The surface this antibody Fv covers on its target, a PH domain-containing protein, spans a short stretch of helix, several strands and their neighbouring loops, mixing acidic, polar and hydrophobic side chains.

Target: MEQQIEAKLTGTDSTIDGTLEPIAYGNFTKAYEFKSVDGTLHLIIAQEADGGWIRLTGTEPYLSSWIDELAAQVG

Starting design: VH: QVQLKESGPGLVAPSQSLSITCTVSGFDLTYDDINWVRQPPEKGLEWLGMIYPLGDTDYNSALKSRLSITKDNSKSQVFLKMNSLQTDDTARYYCAMLKTNRGRDYWGQGTLVTVSA VL: NIMMTQSPSSLAVSAGEKVTMSCKSSQSLSYSKGKKRELAWYQQKPGQSPKLLIYWASTRYSGVPDRFTGSGSGTDFTLTINSVQTEDLAVYYCHQYYSLYTFGGGTKLEIK

Computed backbone of the complex, before any changes:
């Protein structure tokens, strides 16, 4: 049973703390929603059939490296 | 077999609005984002904005007030609207799937839009 | 927004020569520890759409000849063509995908 987990992103000046929550979207086997503790950052990622990860949406500004960073924390 | 094709008006008068359609094939808009990029004649590339699989958008901050990107997933079409055109908006407008972090980029051939009185 | 500055704006070389061109970003394109560098290089030949050459600063896209090499980190990046061929006539753009997207102004390469 997949549950919400604590997660971190590497910001410019500091760590951005938040949570990852599994979500359902289309035919993706894995998709997750990240929300930062302070409510300013929101990011949804999903795993493609070949195992790669993509972004479904995200709060601006958004770092492309965060896709891989979050993917490492769910695996 | 991924293909993107832009269709636009060609010639537009100043102060009018631009509408361009990007028709895609070989992939599904519910899973991939689409970017708009323009290139004025003899000049460089300028990213305009994008639409995510879930329908949210991001825009170039310098142009945000004039841009709107929407899509119709069932028709495999993405739409760019730009208001208040001026002559310096003359450019070739591209739609592109830019999955650069995955080494997967696909560009349309672009459509030329000329803004002239 | 992250500004991208390319130099030189143009250059001309003979076939077989080595070419180096520069791209500088207004802020670092490496996230912590510097392992991932969200910088790409595009080639645009006359009359064509841009084509991806290099991503992650140094990884060649599929089918790109090994004479094209990318290097750099932080704010300073370089594209090198070790032995220029006549078909390399193009404008080369750097492109950041660290935060949204920005292209450099381009470096035009001509072959004498």

Every structure and binding change here is computed, by a model that judges predicted interfaces, and none is measured. Binder residues are marked HC (heavy chain) or LC (light chain), and unmarked residues belong to the target. Numbering is sequential along each chain, with no antibody scheme applied. Each variant is made from, and compared with, the template, the best design so far.

## Variant 1

The starting design has no reliable pose, so the contacts of LC Tyr31 are unknown. Is LC Tyr31 to Thr a gain or a loss for binding?

Result: Seemingly neither; the prediction is a wash. The pose remains unsettled, and the template stays.

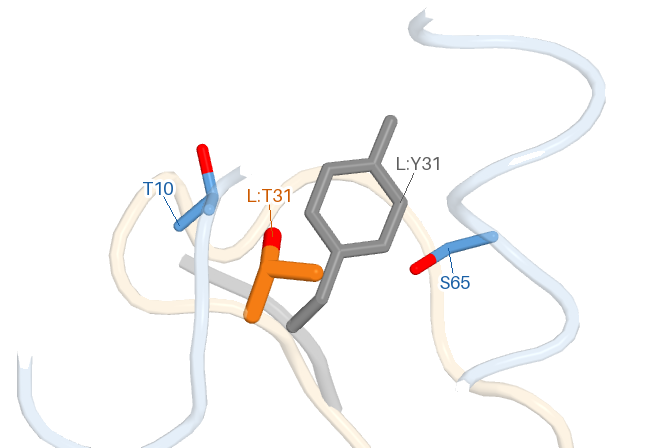
LC Tyr31 to Thr with target Thr10 and Ser65, showing the old side chain in gray, the new in orange and target residues in blue. These views use one predicted model apiece and draw its polar contacts as dashes; the text goes by what most predictions agree on, which may be fewer bonds.

## Variant 2

HC Asp58 to Glu lengthens an acid and LC Tyr98 to Leu removes a ring, both at positions without known contacts. Briefly, what happens to binding?

Result: The pair impairs predicted binding and is dropped. With no dependable pose, contacts cannot explain why.

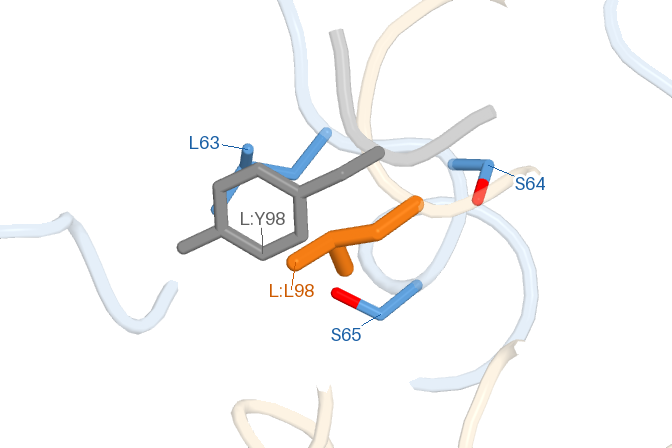
LC Tyr98 to Leu with target Leu63, Ser64 and Ser65.

## Variant 3

LC Glu38, in CDR-L1, also has no assignable partners. Is it true that LC Glu38 to His leaves binding unaffected?

Result: No, predicted binding rises, and this becomes the template. A defined pose emerges, with LC His38 against Ser64 and Ser65. Removing a negative charge probably helps beside a helix that carries Asp68 and Glu69.

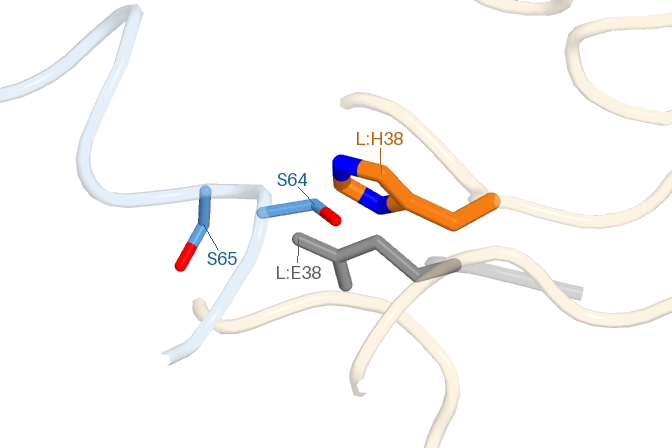
LC Glu38 to His with target Ser64 and Ser65.

## Variant 4

LC Lys36, in CDR-L1, forms a salt bridge with Asp68. How would you describe the impact of LC Lys36 to Arg?

Result: Negligible, the model suggests, so the lysine stays. Arginine makes the same bridge, and either positive side chain appears to serve.

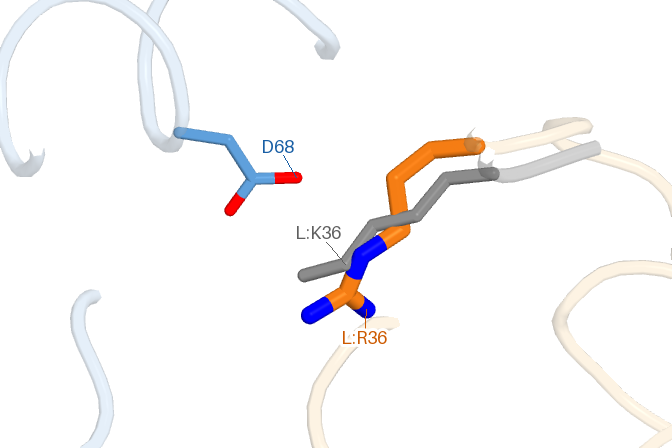
LC Lys36 to Arg with target Asp68.

## Variant 5

HC Thr30, in CDR-H1, hydrogen-bonds through its backbone to Tyr25, while HC Asn101, in CDR-H3, only grazes Trp53 and Ile67. In which direction, if any, do HC Thr30 to Ser and HC Asn101 to Arg move binding?

Result: Sharply upward in the prediction, and both are kept. HC Ser30 retains the backbone bond. HC Arg101 hydrogen-bonds to the Trp53 backbone and to both backbone and side chain of Ser64, lies against Ile67 and forms a salt bridge with Asp68. LC His38 trades its Ser65 contact for a hydrogen bond to Ser64, which LC Tyr97 releases. The arginine's reach and charge offer a plausible explanation, but neither substitution is tested alone.

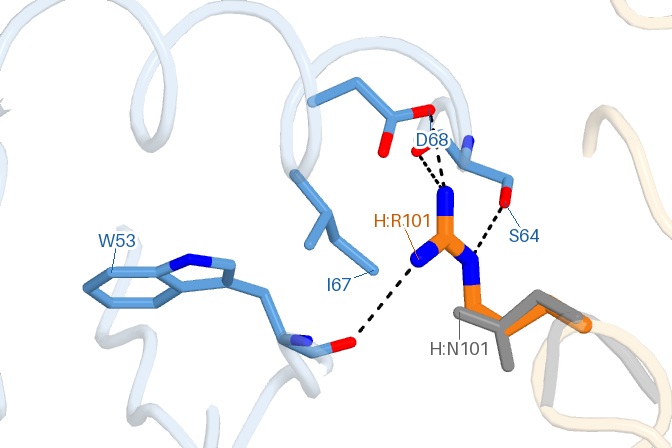
HC Asn101 to Arg with target Trp53, Ser64, Ile67 and Asp68.

## Variant 6

HC Ser30 bonds through its backbone to Tyr25, and HC Pro53, in CDR-H2, rests on Leu56. Are HC Ser30 to Arg and HC Pro53 to Leu together a gain or a loss?

Result: A large predicted loss, and the template stays. No reliable pose survives. Added bulk or the loss of proline's rigidity could be responsible, but the effects cannot be separated.

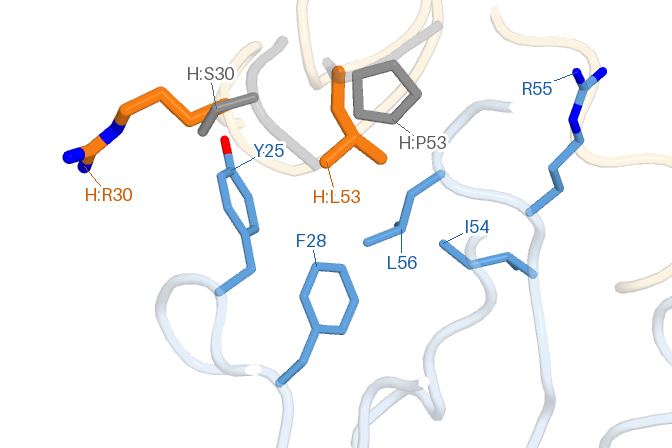
HC Pro53 to Leu and HC Ser30 to Arg with target Tyr25, Phe28 and Leu56.

## Variant 7

HC Arg102, in CDR-H3, forms salt bridges with Glu48 and Asp50 and leans on Gly52 and Ile54. In brief, what does HC Arg102 to Trp do to binding?

Result: It severely impairs modelled binding and is discarded. The complex can no longer be placed with confidence, presumably because a broad, neutral ring cannot replace a charge that pairs with the acids.

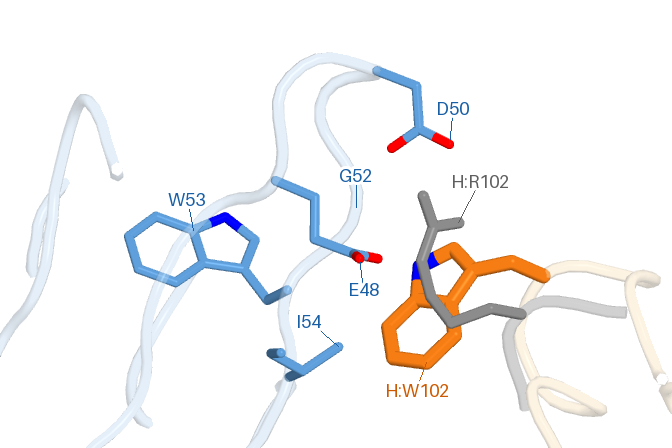
HC Arg102 to Trp with target Glu48, Asp50, Gly52 and Ile54.

## Variant 8

HC Arg104, in the same loop, also pairs with Glu48. Is it true that HC Arg104 to Tyr makes no difference?

Result: No, binding is expected to drop, so the arginine stays. The tyrosine finds no lasting partner. LC Tyr31 gains contact with Glu69, but HC Arg101 and LC His38 both lose hydrogen bonding to Ser64. The salt bridge may therefore help seat the wider interface.

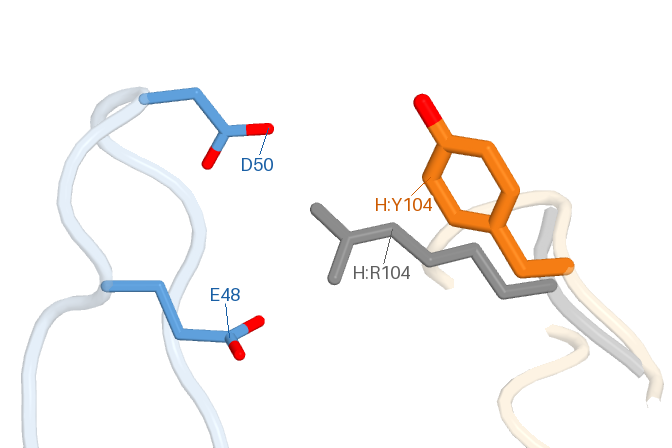
HC Arg104 to Tyr with target Glu48 and Asp50.

## Variant 9

In CDR-H2, HC Tyr52 hydrogen-bonds to Arg55 and lies along Arg55, Leu56 and Thr57, while HC Leu54 nestles against Tyr25, Leu56 and Thr57. What is the impact of HC Tyr52 to Phe with HC Leu54 to Asn?

Result: Strongly negative, as computed, and the template stays. The pose becomes uncertain. A polar amide may suit this largely hydrophobic patch poorly, although the pair does not isolate that effect.

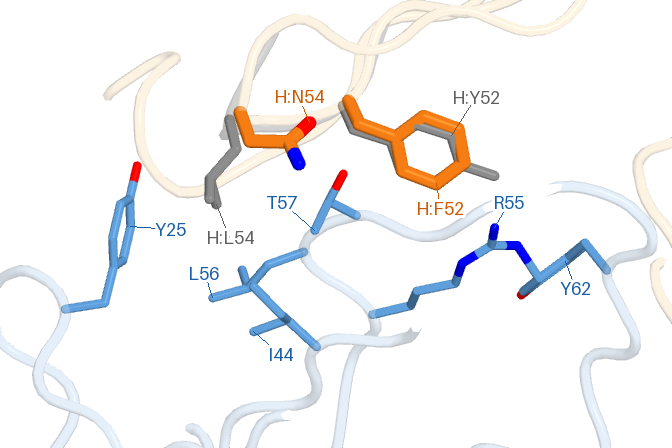
HC Tyr52 to Phe and HC Leu54 to Asn, laid onto the template's pose, with target Tyr25, Arg55, Leu56 and Thr57.

## Variant 10

HC Arg102 still spans Glu48 and Asp50 while touching Gly52 and Ile54. For HC Arg102 to Ser, what is the direction of any change?

Result: Downward: predicted binding deteriorates, and the arginine stays. Serine scarcely reaches Asp50, and HC Arg101 loses its bond to the Trp53 backbone. Since small and large neutral replacements both do worse, charge and reach probably matter here.

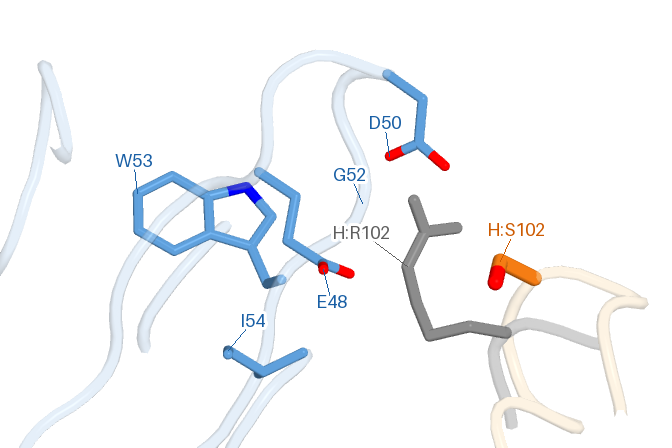
HC Arg102 to Ser with target Glu48, Asp50, Trp53 and Ile54.

## Variant 11

LC His38 hydrogen-bonds to Ser64, and LC Ser99, in CDR-L3, to the Tyr62 backbone. Would you call LC His38 to Arg with LC Ser99 to His a gain or a loss?

Result: A heavy loss in the model, and neither is kept. LC His99 preserves the backbone bond. LC Arg38 touches Ser65 and pairs with Asp68, while LC Lys36 loses that bridge. HC Arg101 loses its bonds to Ser64, which LC Tyr97 engages again. The new arginine may be displacing established partners, though the histidine could also contribute.

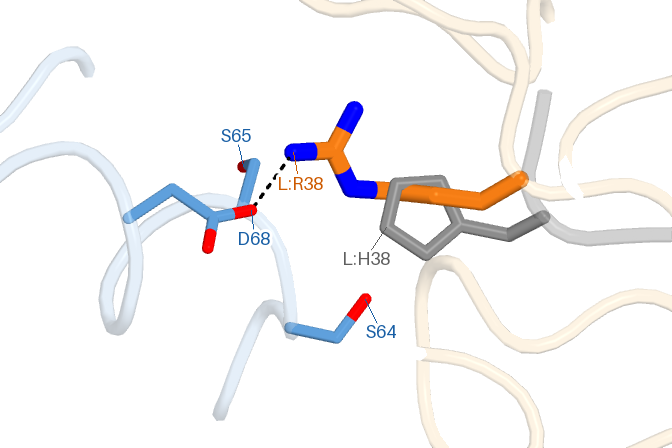
LC His38 to Arg with target Ser64, Ser65 and Asp68.

## Variant 12

HC Tyr52 hydrogen-bonds to Arg55 and covers Arg55 through Thr57. LC Tyr98 rests on Leu63 and shares a backbone hydrogen bond with Ser64. Briefly, how do HC Tyr52 to Phe and LC Tyr98 to Leu affect binding?

Result: They improve predicted binding, and both join the template. HC Phe52 gives up the hydrogen bond but adds packing against Tyr62, and LC Leu98 keeps the tyrosine's contacts. LC Tyr31 gains Leu63 and the Thr12 backbone, while hydrogen bonds from HC Tyr31 to Asn27 and LC His38 to Ser64 disappear. Better hydrophobic fit may outweigh those losses. Each substitution appears earlier in a losing pair, which casts suspicion on their partners, HC Asp58 to Glu and HC Leu54 to Asn.

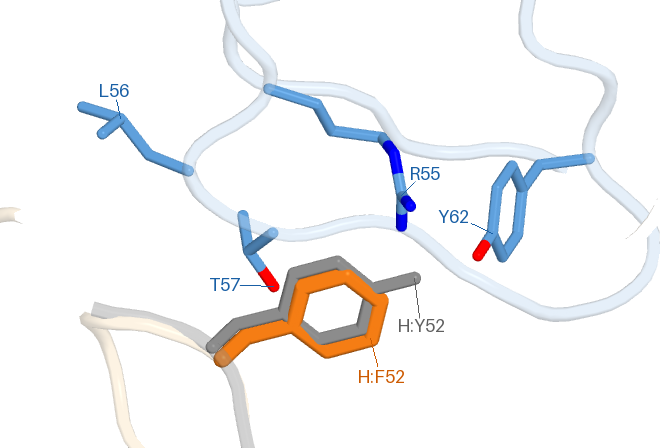
HC Tyr52 to Phe with target Arg55, Leu56, Thr57 and Tyr62.

## Variant 13

HC Arg102 bridges Glu48 and Asp50, and LC Leu100, in CDR-L3, sits against Tyr62. Is it true that HC Arg102 to Thr with LC Leu100 to Phe leaves binding unchanged?

Result: No, computed binding falls, and the template stays. HC Thr102 merely brushes Glu48 and Gly52, and LC Phe100 meets Glu60 instead of Tyr62. Lost salt bridges are again a likely cause, with the phenylalanine's share unknown.

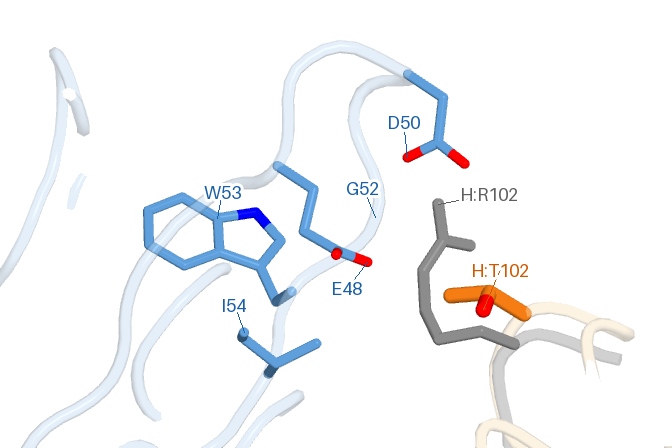
HC Arg102 to Thr with target Glu48, Asp50, Gly52 and Ile54.

## Variant 14

HC Asp58, in CDR-H2, touches the similarly charged Glu60, and LC Ser99 now only skims Tyr62 and Leu63. How would you describe the impact of HC Asp58 to Lys with LC Ser99 to Tyr?

Result: Negligible, by the prediction, so neither is adopted. HC Lys58 forms a salt bridge with Glu60 and touches Tyr62, while LC Tyr99 covers Pro61 through Leu63. HC Tyr31 gains contact with Asn27, and LC Tyr31 loses its Thr12 bond. The contacts do not explain why this richer interface fares no better.

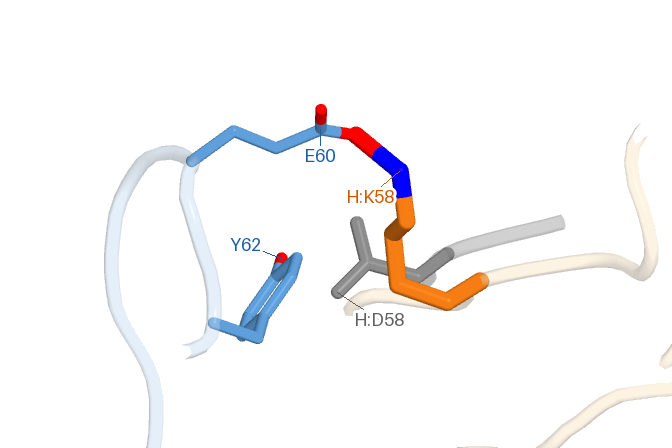
HC Asp58 to Lys with target Glu60 and Tyr62.

## Variant 15

HC Lys99, in CDR-H3, forms a salt bridge with Glu48. Which way, if any, does binding move with HC Lys99 to Gln?

Result: Upward: predicted binding improves, and the substitution is kept. HC Gln99 settles against Ile54, and HC Asp32 no longer sits close to the like-charged Glu48. HC Tyr31 shifts its packing from Tyr25 to Asn27, HC Phe52 gains Gly58, and HC Asp58 stops pressing on Glu60. With HC Arg102 and HC Arg104 already serving Glu48, the lysine's charge may be surplus.

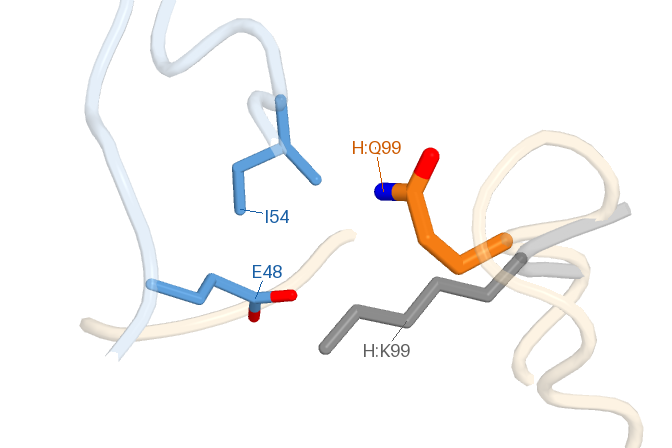
HC Lys99 to Gln with target Glu48 and Ile54.

## What the target wants

Variant 15 is the best design overall, with predicted binding far better than the start. It carries HC Thr30 to Ser, HC Tyr52 to Phe, HC Lys99 to Gln, HC Asn101 to Arg, LC Glu38 to His and LC Tyr98 to Leu.

Final design: VH: QVQLKESGPGLVAPSQSLSITCTVSGFDLSYDDINWVRQPPEKGLEWLGMIFPLGDTDYNSALKSRLSITKDNSKSQVFLKMNSLQTDDTARYYCAMLQTRRGRDYWGQGTLVTVSA VL: NIMMTQSPSSLAVSAGEKVTMSCKSSQSLSYSKGKKRHLAWYQQKPGQSPKLLIYWASTRYSGVPDRFTGSGSGTDFTLTINSVQTEDLAVYYCHQYLSLYTFGGGTKLEIK

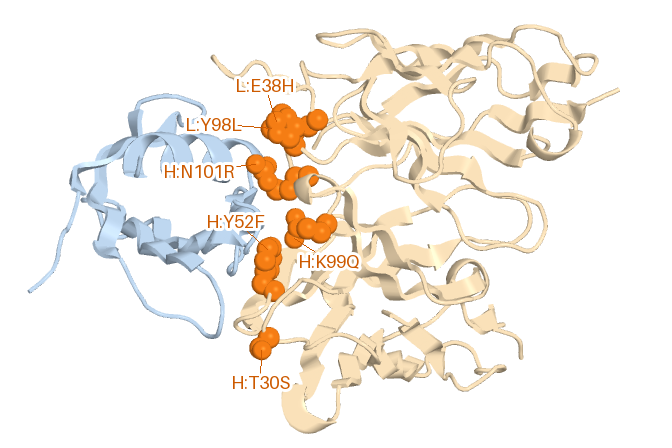
The final complex, with the target pale blue, the binder pale orange and side chains that differ from the start as orange spheres.

The predictions favor long, positive side chains facing the target's acids: HC Arg102 at Glu48 and Asp50, HC Arg104 at Glu48, and HC Arg101 at Asp68, joined there by lysine or arginine at LC position 36. They also favor hydrophobic packing, with HC Phe52, HC Pro53 and HC Leu54 around Leu56, LC Leu98 on Leu63 and LC Leu100 on Tyr62. Beside the helix, LC position 38 does best with histidine.

They disfavor an acid at LC position 38 and neutral replacements for HC Arg102 or HC Arg104. Less certainly, since the evidence comes from paired substitutions, they argue against disturbing HC Pro53 or HC Leu54, or crowding Asp68 with another arginine. Where an acid already has partners, a neutral residue such as HC Gln99 is predicted to serve better than a further positive charge.